Designing a minibinder for a C-type lectin domain

The target is a C-type lectin domain-containing protein from Pancrustacea, possibly one domain of a longer chain. Its site combines an exposed strand edge with neighboring helices and loops.

Target sequence: MNLEEVNPQLRGGRVGKHYGKTTTSSPDRDSNLDLPVLGSLVQYETSALTNYATEANWYRAAQYCRYHGMHLASIGSQEENDKLEKHIRDFGLGHEHFWTSGTDQASEGTFFWMSTGRPLTFTNWNTGEPNNFVYENGEEEHCLELWNRDGKGLKWNDTPCSFETFFVCEVQ

Starting binder, 75 residues: DLEALLEEFARDGVAQLRDPADPDGPLRAQVGRLSPDRVVIILPDDPDAPLTPAQREQYVRDAVALAREIVRRAR

Co-folded model of the target and the binder:
Amino acid sequence: MNLEEVNPQLRGGRVGKHYGKTTTSSPDRDSNLDLPVLGSLVQYETSALTNYATEANWYRAAQYCRYHGMHLASIGSQEENDKLEKHIRDFGLGHEHFWTSGTDQASEGTFFWMSTGRPLTFTNWNTGEPNNFVYENGEEEHCLELWNRDGKGLKWNDTPCSFETFFVCEVQ
Amino acid sequence: DLEALLEEFARDGVAQLRDPADPDGPLRAQVGRLSPDRVVIILPDDPDAPLTPAQREQYVRDAVALAREIVRRAR
Repeated sequence: MNLEEVNPQLRGGRVGKHYGKTTTSSPDRDSNLDLPVLGSLVQYETSALTNYATEANWYRAAQYCRYHGMHLASIGSQEENDKLEKHIRDFGLGHEHFWTSGTDQASEGTFFWMSTGRPLTFTNWNTGEPNNFVYENGEEEHCLELWNRDGKGLKWNDTPCSFETFFVCEVQ
Repeated sequence: DLEALLEEFARDGVAQLRDPADPDGPLRAQVGRLSPDRVVIILPDDPDAPLTPAQREQYVRDAVALAREIVRRAR
């Protein structure tokens, strides 16, 4: 595909690509577009991938939420998790991945909500997560995403922060 | 318009934003309640009916304005 160096479909629902600046590509022709600083909302018209206008890596998603006076969401209870799942499902995106503010980059294995600075007090990890899977390129999983992996509800994964996917902003 | 969305949210815990000129068109943004004073915004991705960057930005601003008013009323 763009480059064979990355196993496609590591997360299944991402069409097997991690091209939002996964170091797998040279400065390819697509990054050649003079995109505005907004990053994810403008840059893909010429590639006909306008659905990627609402997808971003974790850092750009956090920046995007902040730019609009919001922040990446945190989840403090099963009730909040269930409500968010319903909202996502009502959009028809129940199979997609969504960034939250959760991360363990400051200390591997210790997740906290970056947007609030609070430790996780409620957790809802998919079975076997967080696993801090190390990809062949050495990339580690330090960012918390939501994903209904097994059809048993919206649960949590640790995933490389460089992956591009949807995200949830929260207003306070 | 804003009041209608606020009434929808009060009734359903969610408000859905669409093009007012195309009320049967695709959902463009959703504002949903997580708890009494916490609200999230989810932006759809419809590849068959894409938005321009300017259109997307306007929906985001409208969704944020709605969400802020909801939170303000809850406090």

The binder's third strand pairs with the target's backbone at Cys169 and Val171, flanked by target His87 and Phe91 on one side and Tyr64, His68 and Met70 on the other. All structures and effects are computed rather than measured, each effect coming from a comparison of modelled interfaces. Every round makes replacements in the binder, starting from the incumbent, the best design so far.

What does Arg38Gly do in the third strand?

Prediction: It is computed to be unfavorable. Arginine hydrogen-bonds to target Ser74 and forms salt bridges with target Glu80 and Glu170. Glycine has no side chain to serve this acidic pocket, which probably explains the loss.

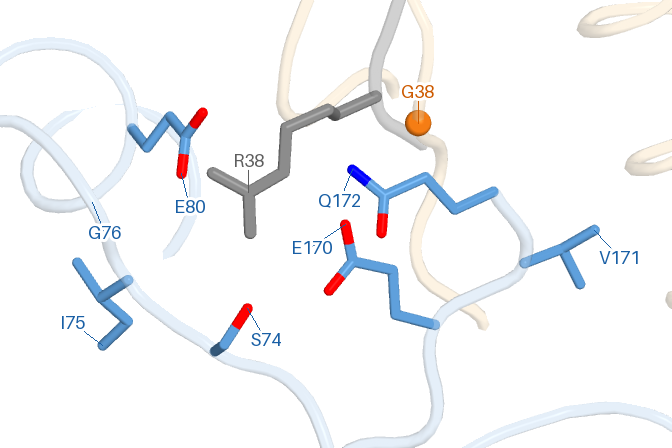
Arg38Gly near target Ser74, Glu80 and Glu170, with the old side chain gray, the new one orange and target residues blue. The close-ups each come from a single predicted structure, whose polar contacts are dashed; the text follows the consensus of the predictions, so the two can differ.

How does Val64Phe fare in the second helix?

Prediction: It is predicted to be very harmful. Valine rests against target Met70. The ring also reaches target His68 and Gly69, but binder Glu57 loses its hydrogen bond to that histidine. The extra bulk may crowd the helix.

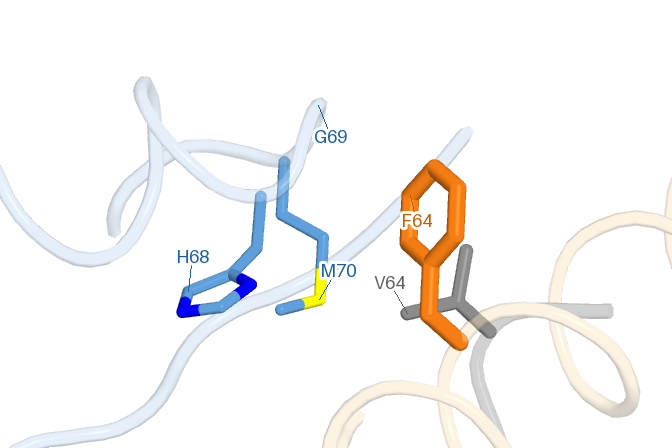
Val64Phe beside target His68, Gly69 and Met70.

What follows from Gln16Leu/Ile41Val, in the first and third strands?

Prediction: The pair is computed to be favorable and becomes the incumbent. Position 16 makes no lasting target contact either way, and Val41 keeps isoleucine's packing against target Met70 and backbone bond to Cys169. Binder Gln30 gains packing on target His87, while contacts with target Ile88 and His68 lapse. Neither replacement can be credited alone.

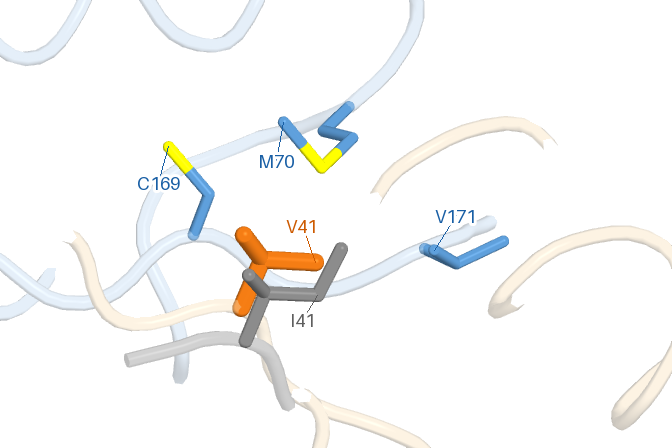
Ile41Val with target Met70, Cys169 and Val171.

What about Leu16Phe/Leu43Ile?

Prediction: Together they are predicted to be harmless, without improving on the incumbent. Phe16 newly touches target Asp90, while Ile43, in the loop after the third strand, gives up target Tyr64 and only grazes Thr54. The changes may offset each other, or both may matter little.

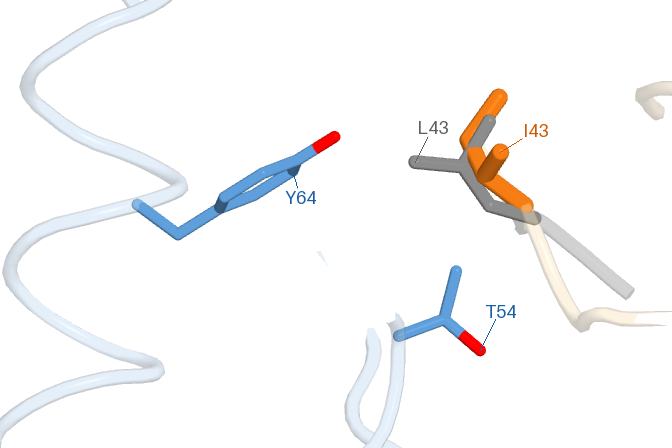
Leu43Ile near target Thr54 and Tyr64.

Does Val14Arg matter in the first strand?

Prediction: This replacement is predicted to be helpful and is carried forward. Both side chains lie against target His87, and the only new feature puts binder Asp45 near the like-charged target Glu55. The contacts do not explain the gain.

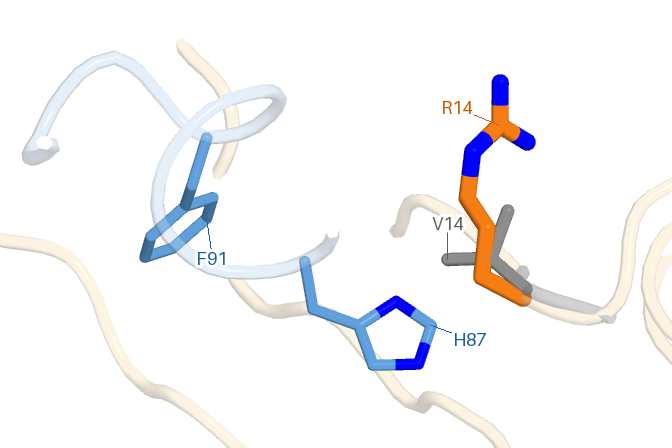
Val14Arg beside target His87 and Phe91.

How do the second and third strands take Gly32Ala/Val41Tyr?

Prediction: The combination is computed to be strongly unfavorable. Ala32 leans on target His87, which glycine only brushed, and Tyr41 adds packing on target Cys169 to valine's contacts. However, binder Gln30 loses target His87, and binder Leu43 loses target Tyr64. Added bulk at either position may displace its neighbors.

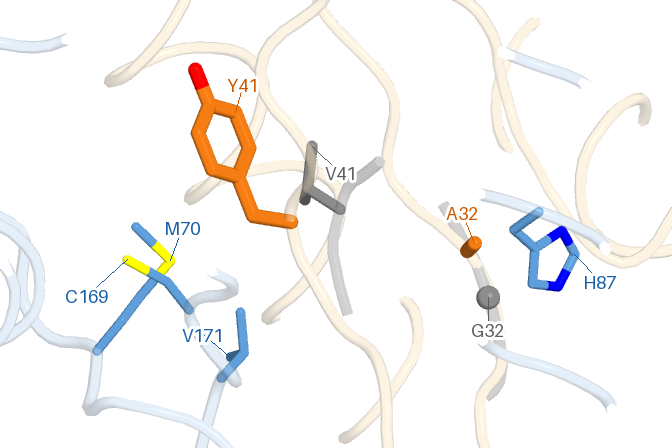
Val41Tyr and Gly32Ala with target Met70, His87, Cys169 and Val171.

What comes of Leu43Val/Val71Asn?

Prediction: This pair is predicted to be harmful. Val43 leaves target Tyr64, and position 71, in the second helix, remains at the fringe of target Val171 and Gln172. Ile43 also lost that tyrosine without an overall penalty, so asparagine, a poor helix former, may share responsibility.

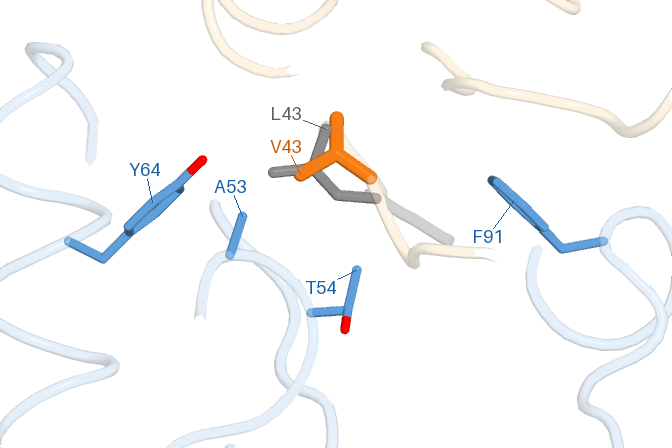
Leu43Val near target Ala53, Thr54 and Tyr64.

What happens with Leu34Pro/Pro44Glu?

Prediction: The result is computed to be highly unfavorable, with no reliable placement of the binder. Leu34 lay against target Glu80 and Leu84, and Pro44 against target Phe91. Proline may disrupt the second strand, and glutamate may suit the aromatic neighbor poorly, but their effects cannot be separated.

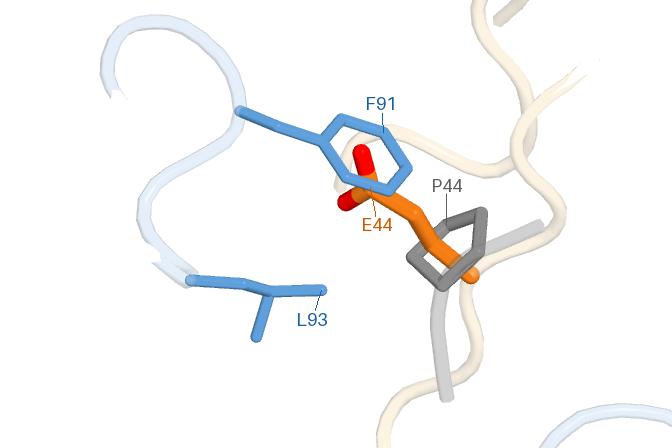
Pro44Glu near target Phe91 and Leu93, laid onto the incumbent's pose.

What is the effect of Ser35His/Arg38Ile?

Prediction: It is predicted to be very harmful. His35, in the second strand, retains little of serine's contact with target Glu80. Ile38 touches target Glu170 and Gln172 but forms none of arginine's hydrogen bonds or salt bridges. As with glycine, the acidic pocket probably misses its positive partner.

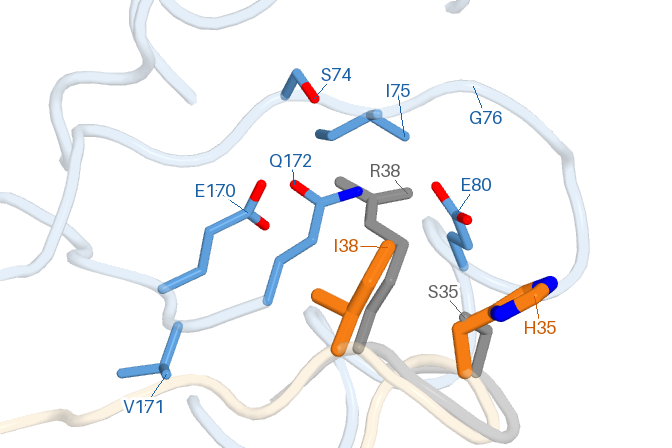
Arg38Ile and Ser35His near target Ser74, Glu80, Glu170 and Gln172.

How does Ala67Asp play out in the second helix?

Prediction: This single replacement is computed to be severely unfavorable, leaving the binding arrangement uncertain. Alanine sits against target Val171, where a carboxylate would probably lose water without finding a partner.

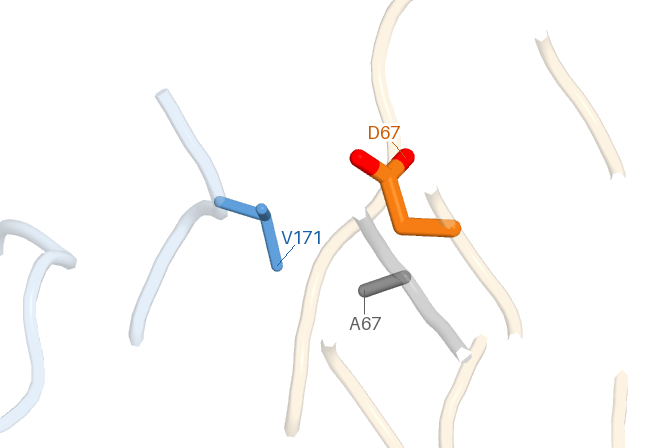
Ala67Asp beside target Val171.

What does Gly13Ile/Glu57Asp bring?

Prediction: The pair is predicted to be markedly harmful. Position 13, in a loop, loses its faint contact with target His87, and helical position 57 still just grazes target His68. These small changes explain little, but the binder shifts on the target, perhaps because the loop needs glycine's flexibility.

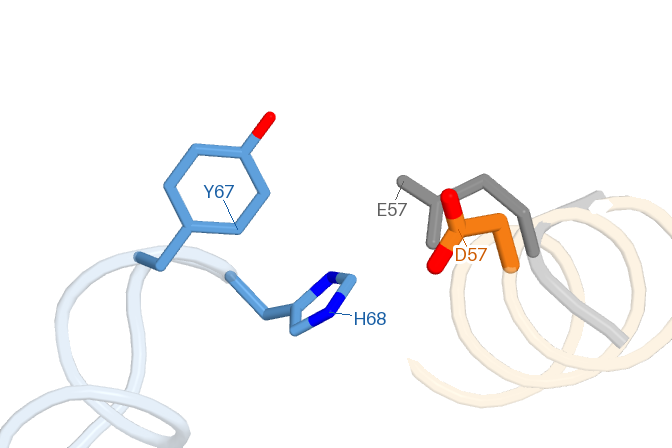
Glu57Asp near target Tyr67 and His68.

And Leu27Met/Arg38Lys?

Prediction: These are predicted to be harmless, and the incumbent stays. Methionine preserves the loop's contact with target Phe91. Lysine keeps the hydrogen bonds to target Ser74 and the salt bridge to Glu80, though not the one to Glu170. This suggests that either long, positive side chain can serve the pocket.

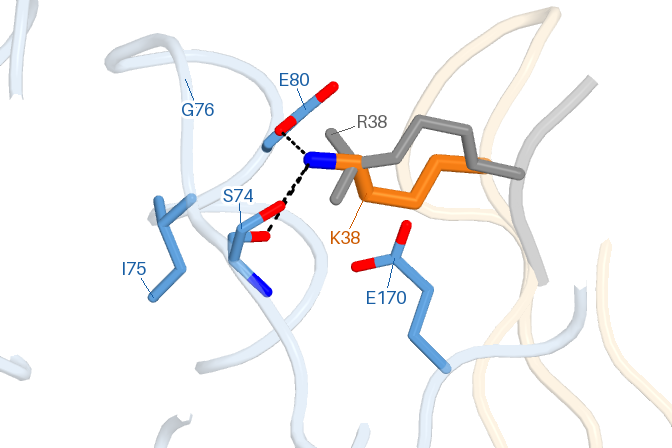
Arg38Lys with target Ser74, Glu80 and Glu170.

Where does Gly13Ala/Val39Ala lead?

Prediction: The outcome is computed to be unfavorable. Ala13 loses glycine's light touch on target His87, while Ala39 keeps the backbone bond to target Val171. The cost may lie in the binder's own shape, since alanine is less flexible than glycine and a weaker strand former than valine.

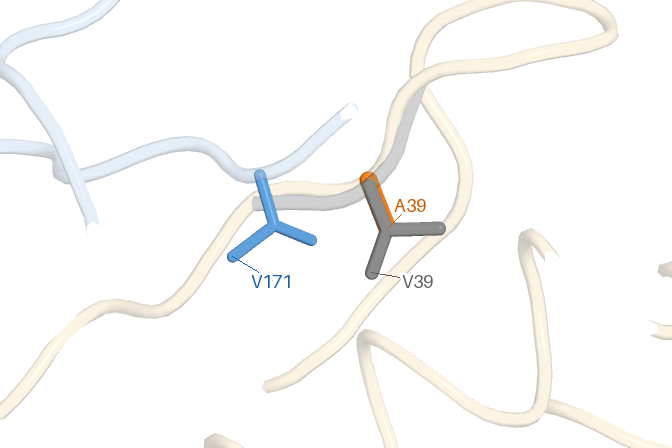
Val39Ala beside target Val171.

What does Gln30Leu do in the second strand?

Prediction: It is predicted to be helpful, giving a new incumbent. Leucine gives up glutamine's hydrogen bond to target His87 but still lies against that ring and Phe91. Binder Arg14 and Leu16 now reach target Phe91 too, replacing Ile42 and Pro44 there, and Pro44 meets target Leu93. A nonpolar cluster around the two rings seems to outweigh the lost bond.

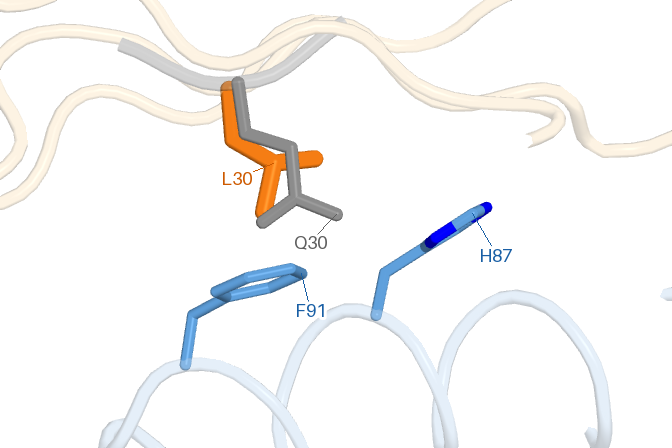
Gln30Leu against target His87 and Phe91.

How does the second helix respond to Arg56Asn/Glu57Ser?

Prediction: The change is computed to be unfavorable. Arg56 lies along target Thr54 and hydrogen-bonds to Tyr64, which the shorter asparagine scarcely reaches. Ser57 loses a marginal contact with target His68, and binder Arg14 and Leu16 leave target Phe91. Lost reach is a plausible cause.

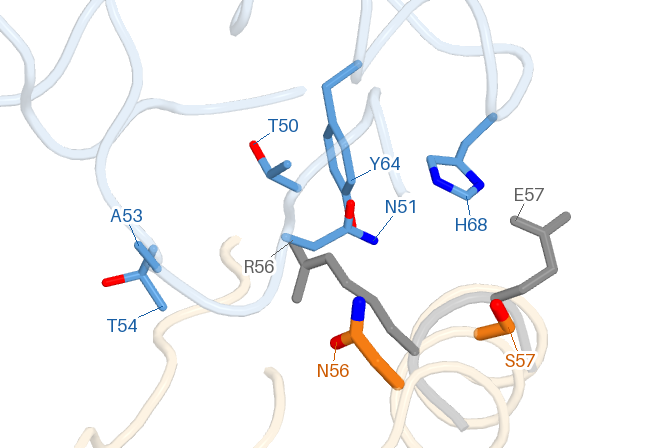
Arg56Asn and Glu57Ser near target Thr54, Tyr64 and His68.

What results from Leu34Ala/Ile42Glu?

Prediction: The pair is predicted to be extremely harmful, and no dependable pose emerges. Leu34 covered target Glu80 and Leu84, while Ile42, in the third strand, nestled against target Ile88 and Val168. Shrinking one and charging the other probably spoils this largely hydrophobic seam.

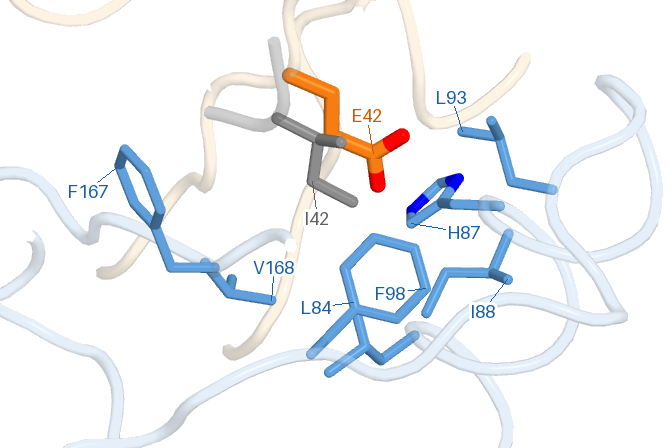
Ile42Glu near target Ile88 and Val168, laid onto the incumbent's pose.

How do two loop replacements, Leu43Phe/Pro50Ile, fare?

Prediction: They are computed to be unfavorable. Phenylalanine keeps leucine's contact with target Tyr64, and position 50 has no steady partner either way. Binder Arg56 loses its packing on target Thr54, but the contacts do not reveal which replacement is responsible.

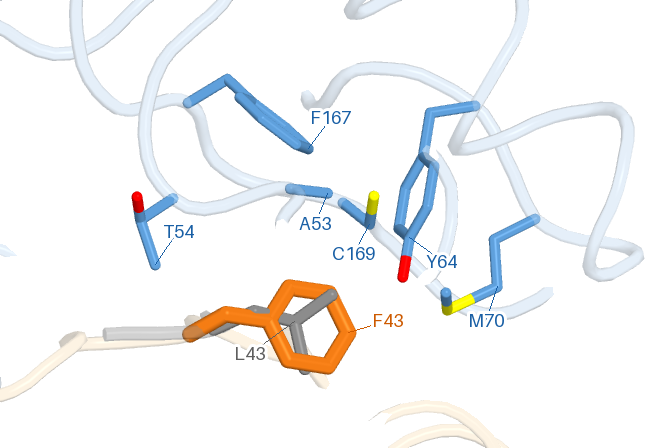
Leu43Phe near target Thr54, Tyr64 and Met70.

The best design carries Val14Arg/Gln16Leu/Gln30Leu/Ile41Val. It is predicted to be far better than the start, with a confidently modelled interface.

Final sequence: DLEALLEEFARDGRALLRDPADPDGPLRALVGRLSPDRVVVILPDDPDAPLTPAQREQYVRDAVALAREIVRRAR

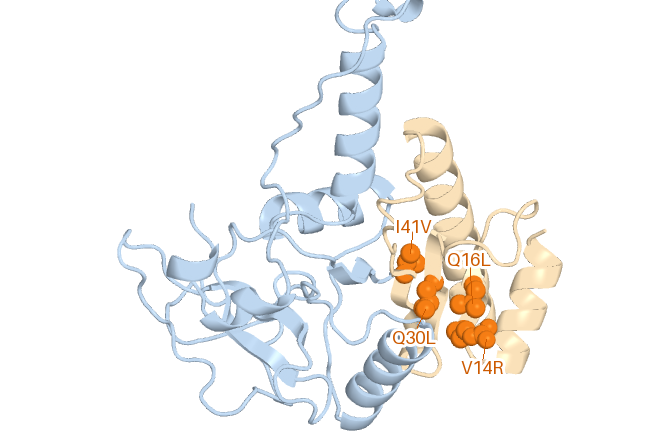
The final complex, with the target pale blue, the binder pale orange and side chains that differ from the start as orange spheres.

For this target, the predictions favor a strand whose positions 39 and 41 pair with the target's Val171 and Cys169 backbone. Binder position 38 needs a long, positive side chain for target Ser74 and Glu80, with arginine also bridging to Glu170. Around target His87 and Phe91, arginine at binder position 14 and leucine at 30 are preferred, accompanied by leucines at 16 and 27. Compact nonpolar residues suit binder positions 41 and 64 against target Met70, and 67 against target Val171. On evidence from paired replacements only, binder Gly13, Leu34, Ile42 and Arg56 seem worth keeping.

The predictions argue against removing the positive charge at binder position 38, putting an aromatic ring at 64 or probably 41, and placing an acid at 67 or probably 42.